# Substitutions in a minibinder against a B3/B4 tRNA-binding domain-containing protein

The target was a B3/B4 tRNA-binding domain-containing protein from Thermoproteota.

Target sequence: MSYCGELEELVRVDQHIYELGVEIAYTVLWLDGSYAEIPPKIIERAVSEVRNKYRIESLPSVPEVRAYRDFYWRIGIDPTKTRPSSEALVRRVLRGEYPRINALVDAGNVASIETLVPIGIYDLEKAAPPLLLTLSKGGEVFSPLGGREELLPPGLPILVDSRGLVMHLYPHRDSRLTCVLPETRLALVVGGGVPGILRDRVVQAVRRVVEILSEVNWKNCGKIVLKASS

Starting binder: NKTKAEIRQEIFELFRKAQQLLAELLEKNKNGEDKKKIKILMVLLYDLKMQLLDIFDEEDDDDDEDEEERERYREFLQ

This is the structural model for those sequences.
């Protein structure tokens, strides 16, 4: 795959996104070999650590959980009705559930519950680079997984491709149009930071996805791009 | 006698197995039109699973902490 030489230019971040305190880390992965599920022991260990470390009643006091909830309120999203994705995953684990989906999503979910950083994974063969993280202008069509197609209000952070296709409502929900499936062979992995989340933690979340998937035939660029305000 | 969480986990496992089988069928299919139909079904199955996850989360998440969070937000804006 040729994206490694252009990795830095693959995703652009609008200045308005930086003004919200949003920072991202990302890289590209591709399957070289047969598809395989991630080793079950990786999931089992992550689930066990979450259950040892957290309780539902004290979860809002966890600094990382607090940070994403505060960000949601700031952008006009009620986090008690629409949970930040990493918190939603932790809550499911604490209630005894660990739904597996496919190798890519499962690796992202493990990294996300270990770090409390939301991970987005997108089928890059379904998107037209370069990609842009920007604020919605209002009226964009978004086709969220699990929901009805909708027109976005202005001022929401979105990841869009060069055709204007909304791939993700950041850091909440993927589009069904670019979602990953077991047939996916080329993936973008993004870790989403907000104010109060250390840059190193965002990078580590993405690195963790790379580490897990390298055990099951996914190749990578050997680098992770950090897009942060300067 | 199965708990609610055990029943939900079994439902999720059935979705996972169905998705794996659709991926296998996709790989064994040589007709491009039929492959497109299978891909559509795989997206629809994933979409339905996400709807179920949202529903189950909502059923379990109505607690006093959510009310405290909403009240904290009101104070935060003041």
């Amino acid at each position: 795959m040729s994206y490694c030489g252009e990795l830095e230019e693959l995703v652009r971040v609008d200045q308005h996104i930086y003004e919200l305190g949003v920072e991202i880390a990302y890289t590209v992965l591709w399957l070289d070999g047969s598809y395989a599920e991630i080793p079950p022991k990786i999931i089992e260990r992550a689930v066990s650590e979450v259950r040892n470390k957290y309780r539902i009643e004290s979860l809002p006091s966890v600094p990382e959980v607090r940070a994403y909830r505060d960000f949601y309120w700031r952008i006009g999203i009620d986090p008690t009705k629409t949970r930040p994705s990493s918190e939603a995953l932790v809550r499911r684990v604490l209630r005894g559930e660990y739904p597996r989906i496919n190798a890519l999503v499962d690796a992202g979910n493990v990294a996300s519950i270990e770090t409390l950083v939301p991970i987005g994974i997108y089928d890059l063969e379904k998107a037209a680079p370069p990609l842009l993280l920007t604020l919605s202008k209002g009226g964009e069509v978004f086709s969220p997984l699990g929901g009805r197609e909708e027109l976005l209000p202005p001022g929401l952070p979105i990841l869009v491709d060069s055709r204007g296709l909304v791939m993700h409502l950041y850091p909440h929900r993927d589009s069904r149009l670019t979602c990953v499936l077991p047939e996916t062979r080329l993936a973008l992995v993004v870790g989403g930071g907000v104010p109060g989340i250390l840059r190193d933690r965002v990078v580590q979340a993405v690195r963790r996805v790379v580490e897990i998937l390298s055990e099951v035939n996914w190749k990578n660029c050997g680098k992770i791009v950090l897009k942060a305000s300067s | 006698n199965k708990t609610k969480a055990e029943i939900r986990q079994e439902i999720f496992e059935l979705f996972r197995k169905a998705q794996q089988l659709l991926a296998e069928l996709l790989e064994k299919n040589k007709n491009g039109e039929d492959k497109k139909k299978i891909k559509i079904l795989m997206v629809l199955l994933y979409d339905l699973k996400m709807q179920l996850l949202d529903i189950f989360d909502e059923e379990d998440d109505d607690d006093d902490e959510d009310e405290e969070e909403r009240e904290r937000y009101r104070e935060f804006l003041q």

All structures were predicted, and the binding outcomes were computed from them rather than measured.

## Polar contacts of helices 1 and 2

The first candidate carried p.Asp47Tyr in binder helix 2, where the aspartate formed a salt bridge with target Arg176 and a hydrogen bond to the backbone of target Gly146. The substitution was predicted to impair binding and was dropped. Tyrosine lay against target Leu145 and Arg176 but made neither polar interaction, suggesting that a short acid suited this site better than a ring.

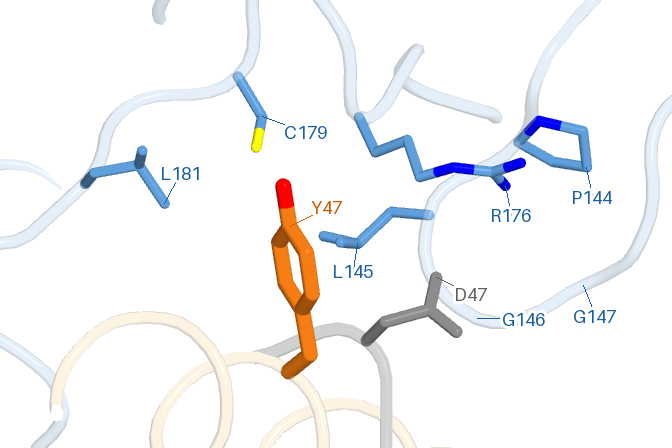
Binder p.Asp47Tyr near target Leu145, Gly146 and Arg176, with the old side chain gray, the new one orange and target residues blue. Throughout, dashed lines are the polar contacts of just the one model drawn; a bond that most other predictions lack is treated as absent in the text.

In helix 1, p.Arg16Tyr replaced an arginine that paired with target Glu37 but also rested against the like-charged target Arg100. This candidate outperformed the start in silico and became the incumbent, the design on which further substitutions were made. Tyr16 hydrogen-bonded to target Glu37 and packed against it, Arg100 and Ile101. It probably relieved repulsion and added contact surface while keeping a polar partner.

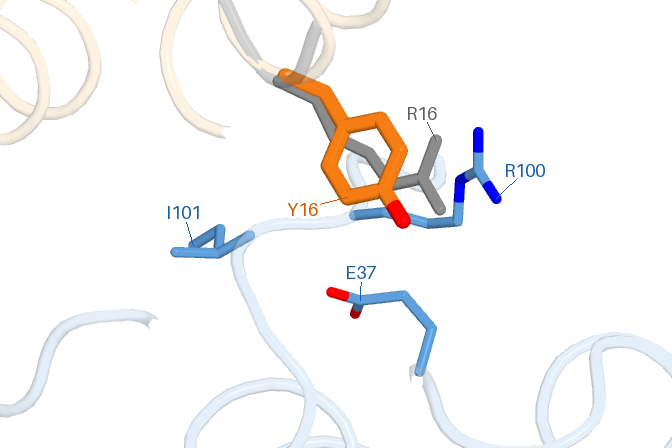
Binder p.Arg16Tyr beside target Glu37, Arg100 and Ile101.

## The acidic face of helix 3

Binder Glu69, shortened by p.Glu69Asp, had bridged to target Arg66 and Arg69, hydrogen-bonded to target Trp73 and touched target Thr80. Predicted binding was essentially unchanged, and the incumbent stayed. Aspartate kept only the salt bridges, so charge may have mattered more than reach.

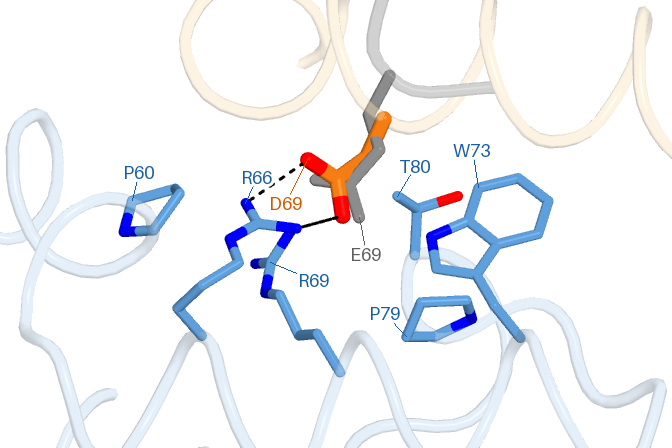
Binder p.Glu69Asp among target Arg66, Arg69, Trp73 and Thr80.

A turn away, p.Glu65Asp shortened a glutamate that leaned on target Pro60. It was computed to be neutral and was not retained. Asp65 found no stable partner, implying that the proline contact contributed little.

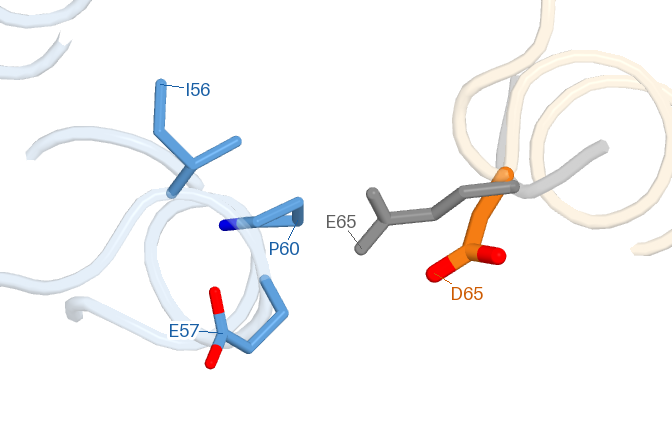
Binder p.Glu65Asp near target Ile56, Glu57 and Pro60.

## The middle of helix 2 and the flanking helices

The substitution p.Tyr46His altered a ring seated on a hydrophobic target patch of Ile101, Leu145 and Cys179. By the model, the candidate was about as likely to bind as the incumbent, which was kept. Histidine touched target Leu145, Cys179 and Leu181, while binder Met50 reached target Ile101, perhaps compensating for the smaller ring.

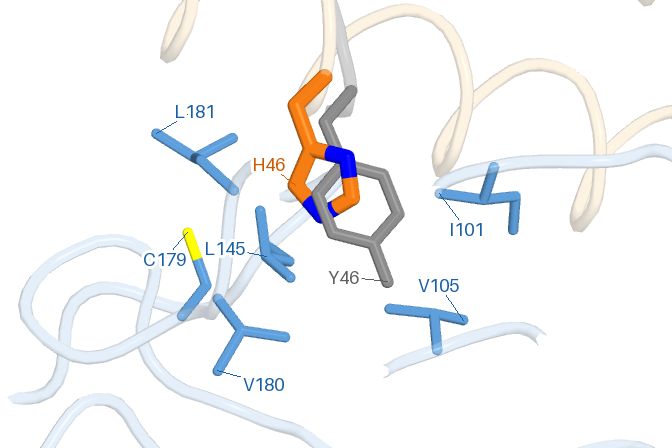
Binder p.Tyr46His with target Ile101, Leu145, Cys179 and Leu181.

Next came p.Asp47Glu + p.Asp66Thr + p.Tyr73Phe. On the target, Gly146 and Arg176 had engaged binder Asp47; Arg69, Thr80 and Arg83 had engaged binder Asp66; and Trp73 had met binder Tyr73. The combination underperformed in silico and was discarded. Glu47 kept the salt bridge but lost the backbone hydrogen bond, Thr66 had no lasting contact, and Phe73 touched target Asp70, Trp73 and Arg74. The lost polar interactions may have been responsible, although no substitution was isolated.

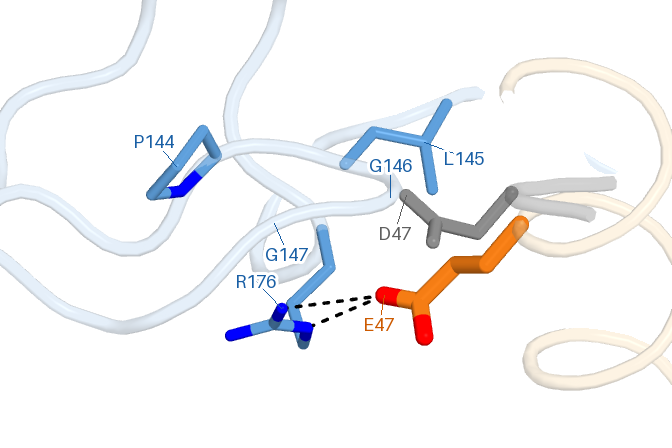
Binder p.Asp47Glu beside target Leu145, Gly146 and Arg176.

With p.Tyr46Trp, a larger ring replaced the tyrosine lying on target Ile101, Leu145 and Cys179. The change was computed to be unfavorable, so tyrosine stayed. Tryptophan additionally reached target Val105 and Leu181, but binder Gln19 and Met42 lost contact with target Pro182 and Leu181, respectively. Since histidine had been tolerated, excess bulk may have disturbed the surrounding fit.

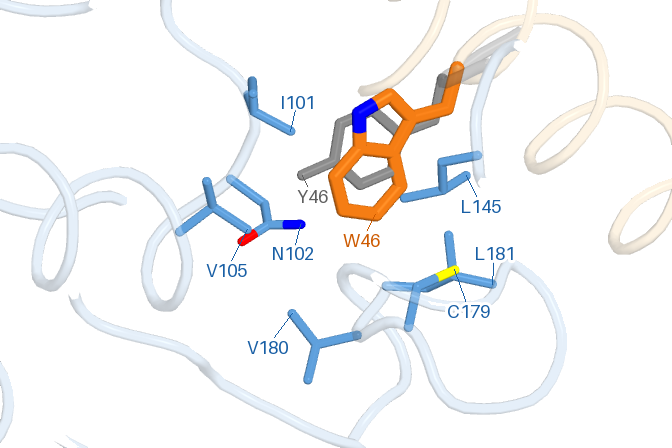
Binder p.Tyr46Trp among target Ile101, Val105, Leu145, Cys179 and Leu181.

On helix 1, p.Gln20Lys put a positive charge where glutamine only grazed target Glu37. The model registered no appreciable difference, and the incumbent stood. Lysine also just brushed that glutamate, apparently too poorly placed to form a salt bridge.

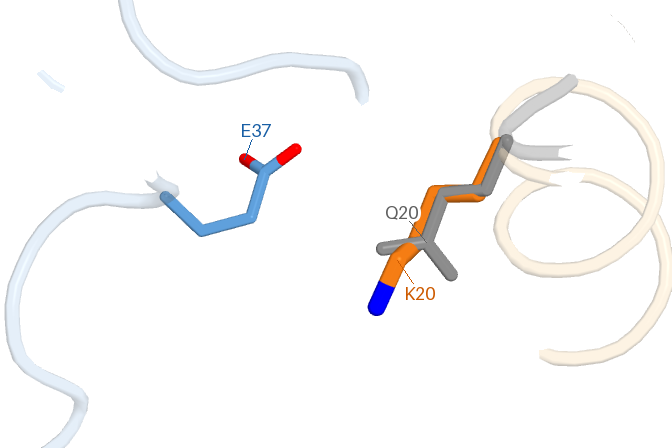
Binder p.Gln20Lys near target Glu37.

The candidate p.Lys39Tyr + p.Asp47Trp + p.Lys49Asp remodelled helix 2. Lys39 had skimmed target Leu181 and Glu183, Asp47 had held target Gly146 and Arg176, and Lys49 had hydrogen-bonded to the backbone of target Arg100 while touching target Ile101. By the model it was far less likely to bind, and it was rejected. The binder shifted, placing Tyr39 on target Pro182, Trp47 on target Leu145 and Gly146, and Asp49 in a salt bridge with target Arg92. Binder Arg8 and Gln9 lost their links to target Glu97 and Tyr98. Removing several polar anchors together probably unsettled the original arrangement.

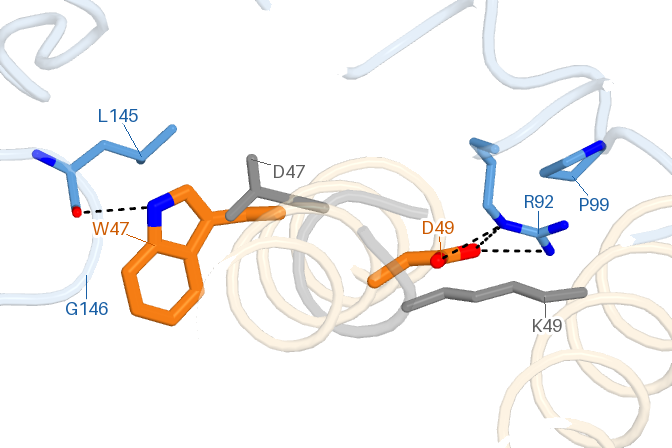
Binder p.Asp47Trp + p.Lys49Asp near target Arg92, Pro99, Leu145 and Gly146, with the old binder overlaid on the new pose.

Binder Val43, which rested on target Arg176, was enlarged by p.Val43Ile. The candidate matched the incumbent in silico and was not adopted. Isoleucine added a contact with target Leu181 as binder Met42 lost its own, possibly an even exchange.

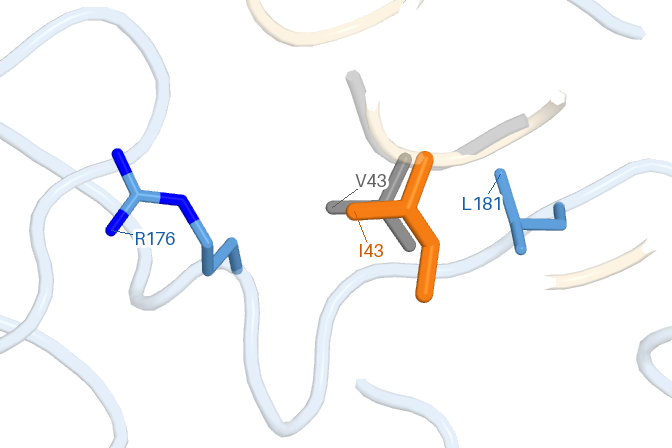
Binder p.Val43Ile beside target Arg176 and Leu181.

In p.Phe12Met + p.Asp66Thr + p.Tyr73Trp, the replaced phenylalanine had covered target Glu97 and Pro99, the aspartate had engaged target Arg69, Thr80 and Arg83, and the tyrosine had touched target Trp73. The net effect was computed to be neutral, and none was kept. Met12 retained only target Pro99, Thr66 disengaged, and the new tryptophan spread over target Asp70, Trp73 and Arg74. Either these positions were permissive or gains offset losses.

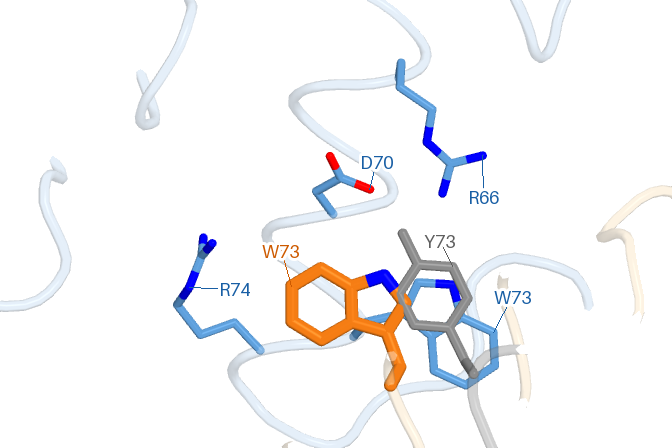
Binder p.Tyr73Trp with target Arg66, Asp70, Trp73 and Arg74.

The combination p.Tyr16Trp + p.Tyr46Ile + p.Asp47Glu changed the tyrosine contacting target Glu37, Arg100 and Ile101, the ring on the hydrophobic patch, and the acid at target Gly146 and Arg176. It was predicted to impair binding severely and was discarded. Trp16 lost the hydrogen bond to target Glu37 and the contact with target Ile101, while Ile46 only grazed target Leu181 and Pro182. Because Glu47 kept both polar interactions here, losing the tyrosines was a plausible cause, though not an isolated one.

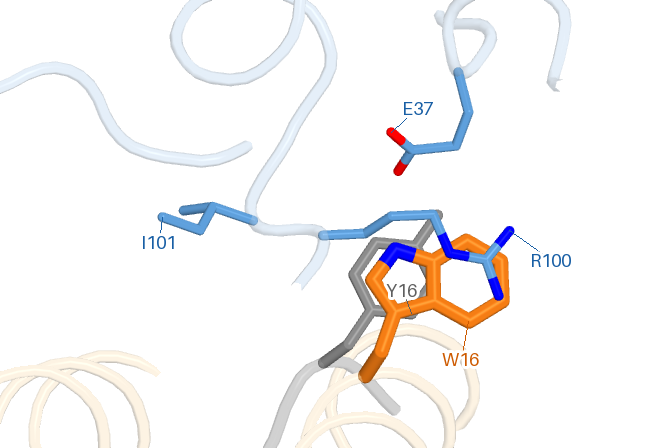
Binder p.Tyr16Trp beside target Glu37, Arg100 and Ile101.

## Helix 1, the end of helix 2 and the rim

The next candidate was p.Phe12Tyr + p.Gln19Ile + p.Asp54Tyr. Phe12 had lain on target Glu97 and Pro99, Gln19 had touched target Pro182, and Asp54 had paired with target Arg173. The set was predicted to improve binding and joined Tyr16 in a new incumbent. Tyr12 added a hydrogen bond to target Glu97, Ile19 offered the proline a nonpolar partner, and Tyr54 packed against target Gly146 and Arg173, hydrogen-bonding to the latter. Packing combined with hydrogen bonding probably helped, but the individual contributions were unresolved.

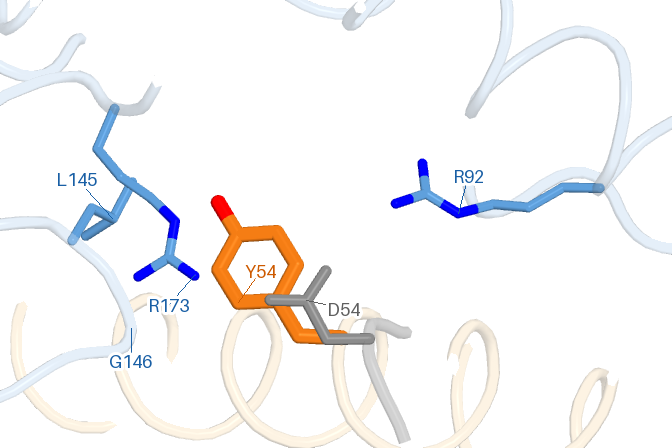
Binder p.Asp54Tyr among target Arg92, Leu145, Gly146 and Arg173.

Before p.Ala5Ser + p.Glu27Arg + p.Arg72Glu, Ala5 touched target Glu97, Glu27 paired with target Arg185, and Arg72 sat near the like-charged target Arg66. Predicted binding held level, leaving the incumbent in place. Ser5 hydrogen-bonded to target Glu97 and the backbone of target Arg95, whereas neither reversed charge found a stable partner. The new bonds and reduced repulsion may have balanced the lost salt bridge.

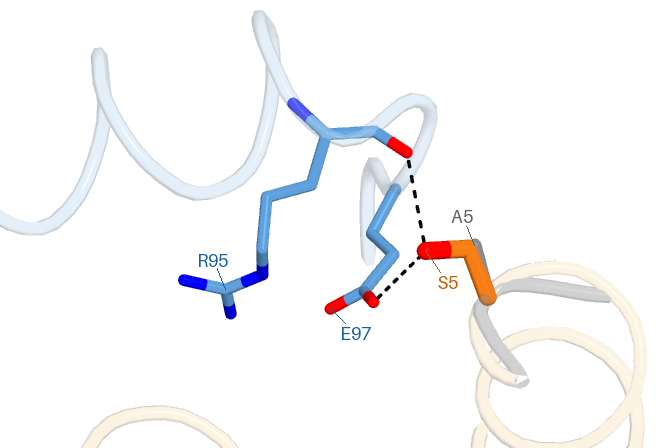
Binder p.Ala5Ser near target Arg95 and Glu97.

The set p.Gln9Glu + p.Met50Leu + p.Arg72Ser replaced a glutamine bonded to the backbone of target Tyr98, a methionine on target Leu145 and the arginine near target Arg66. It underperformed the incumbent in silico and was dropped. Glu9 and Leu50 kept their predecessors' contacts and Ser72 made no lasting one, so local contacts did not explain the result. Elsewhere, binder Tyr54 lost its hydrogen bond to target Arg173, and binder Ala5 left target Glu97.

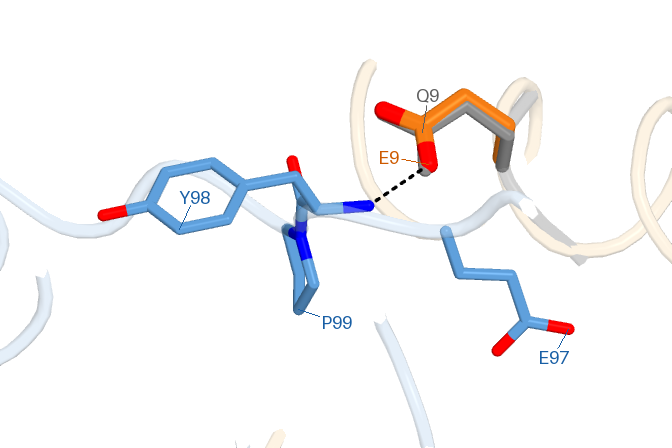
Binder p.Gln9Glu beside target Glu97, Tyr98 and Pro99.

In p.Asn1Met + p.Gln20Asp + p.Asp66Thr, the terminal asparagine had no regular partner, Gln20 had hydrogen-bonded to target Glu37, and Asp66 had engaged target Thr80 and Arg83. Binding was about equally likely by the model, and the set was not carried forward. Met1 and Asp20 made no persistent contacts, and Thr66 kept only target Thr80, suggesting that the lost polar links were dispensable.

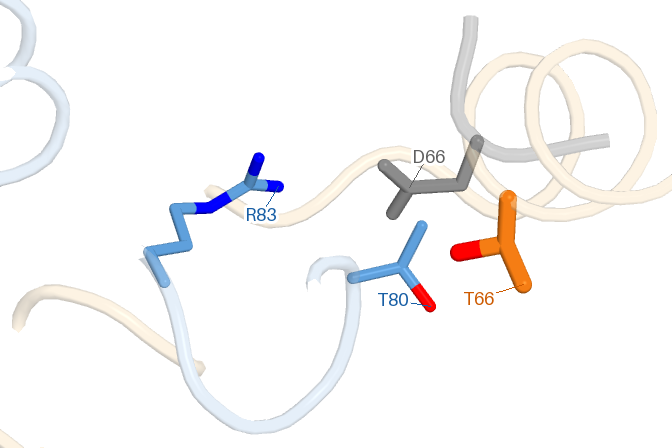
Binder p.Asp66Thr near target Thr80 and Arg83.

Along helix 2, p.Met50Leu + p.Asp57Leu + p.Asp60Thr replaced the methionine on target Leu145 and two acids that paired with target Arg95, the first also with target Arg92. The combination was computed to be unfavorable and was rejected. The binder moved: Leu50 met target Ile101, Leu145 and Cys179, Leu57 met target Ala88 and Leu89, and Thr60 scarcely reached target Lys81. Binder Tyr12 also left target Glu97. Lost charge pairing may have caused the shift, although Leu50 had now appeared in two unfavorable sets.

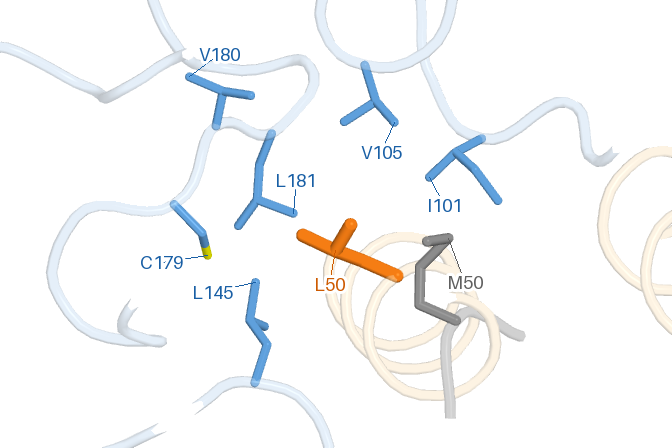
Binder p.Met50Leu near target Ile101, Leu145 and Cys179, with the old binder overlaid on the new pose.

The substitution p.Leu53Glu introduced an acid where leucine lay against target Arg92 and Pro99. It performed on a par with the incumbent in silico and was not adopted. Glutamate preserved both contacts and formed a salt bridge with the arginine, a gain perhaps offset by the cost of partly burying a charge.

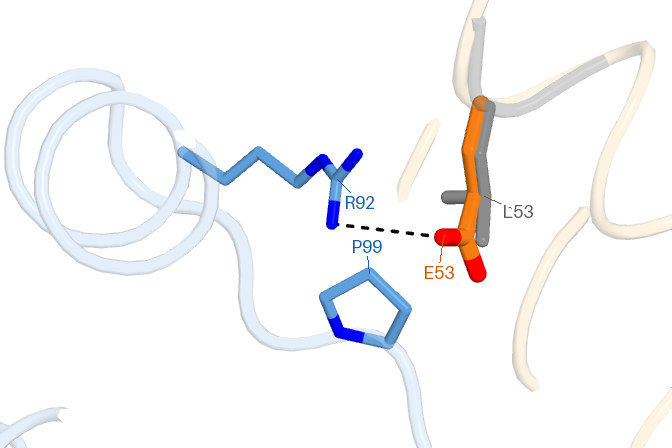
Binder p.Leu53Glu beside target Arg92 and Pro99.

## The whole interface

The best design carried p.Phe12Tyr + p.Arg16Tyr + p.Gln19Ile + p.Asp54Tyr. It outperformed the start in silico, and its interface was predicted with confidence.

Final binder: NKTKAEIRQEIYELFYKAIQLLAELLEKNKNGEDKKKIKILMVLLYDLKMQLLYIFDEEDDDDDEDEEERERYREFLQ

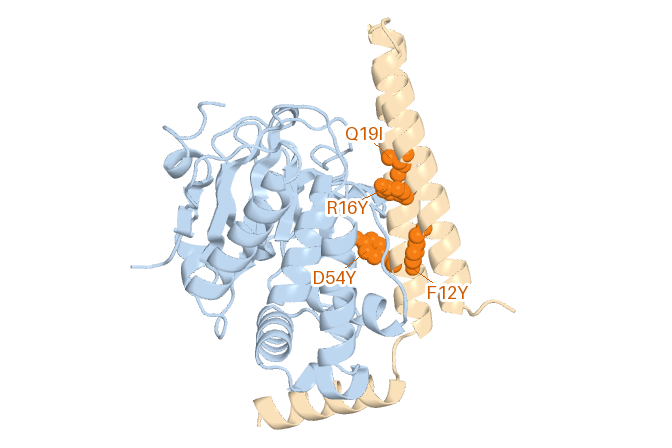
The final complex, with the target pale blue, the binder pale orange and side chains that differ from the start as orange spheres.

On binder helix 1, the predictions favored tyrosine over arginine at position 16, against target Glu37, Arg100 and Ile101. This was the only gain traced to a single substitution. Binder Tyr12, Ile19 and, on helix 2, Tyr54 were favored as a group, consistent with hydroxyl-bearing rings suiting charged target side chains and a nonpolar residue suiting target Pro182.

On helix 2, the predictions favored a medium-sized ring, tyrosine or histidine, at position 46, and aspartate at 47 to engage both target Gly146 and Arg176. Evidence from combined substitutions also supported keeping binder Lys49 for its backbone hydrogen bond, Met50 against target Leu145, and the acids at 57 and 60 facing target Arg92 and Arg95. Binder positions 20, 43 and 53 and much of helix 3 tolerated change without predicted benefit.

The model disfavored tryptophan at 46, every candidate that replaced Asp47, and the combinations that stripped several polar anchors from helix 2. Extra contacts alone did not ensure better predicted binding; the favored design added packing while leaving the middle of helix 2 intact.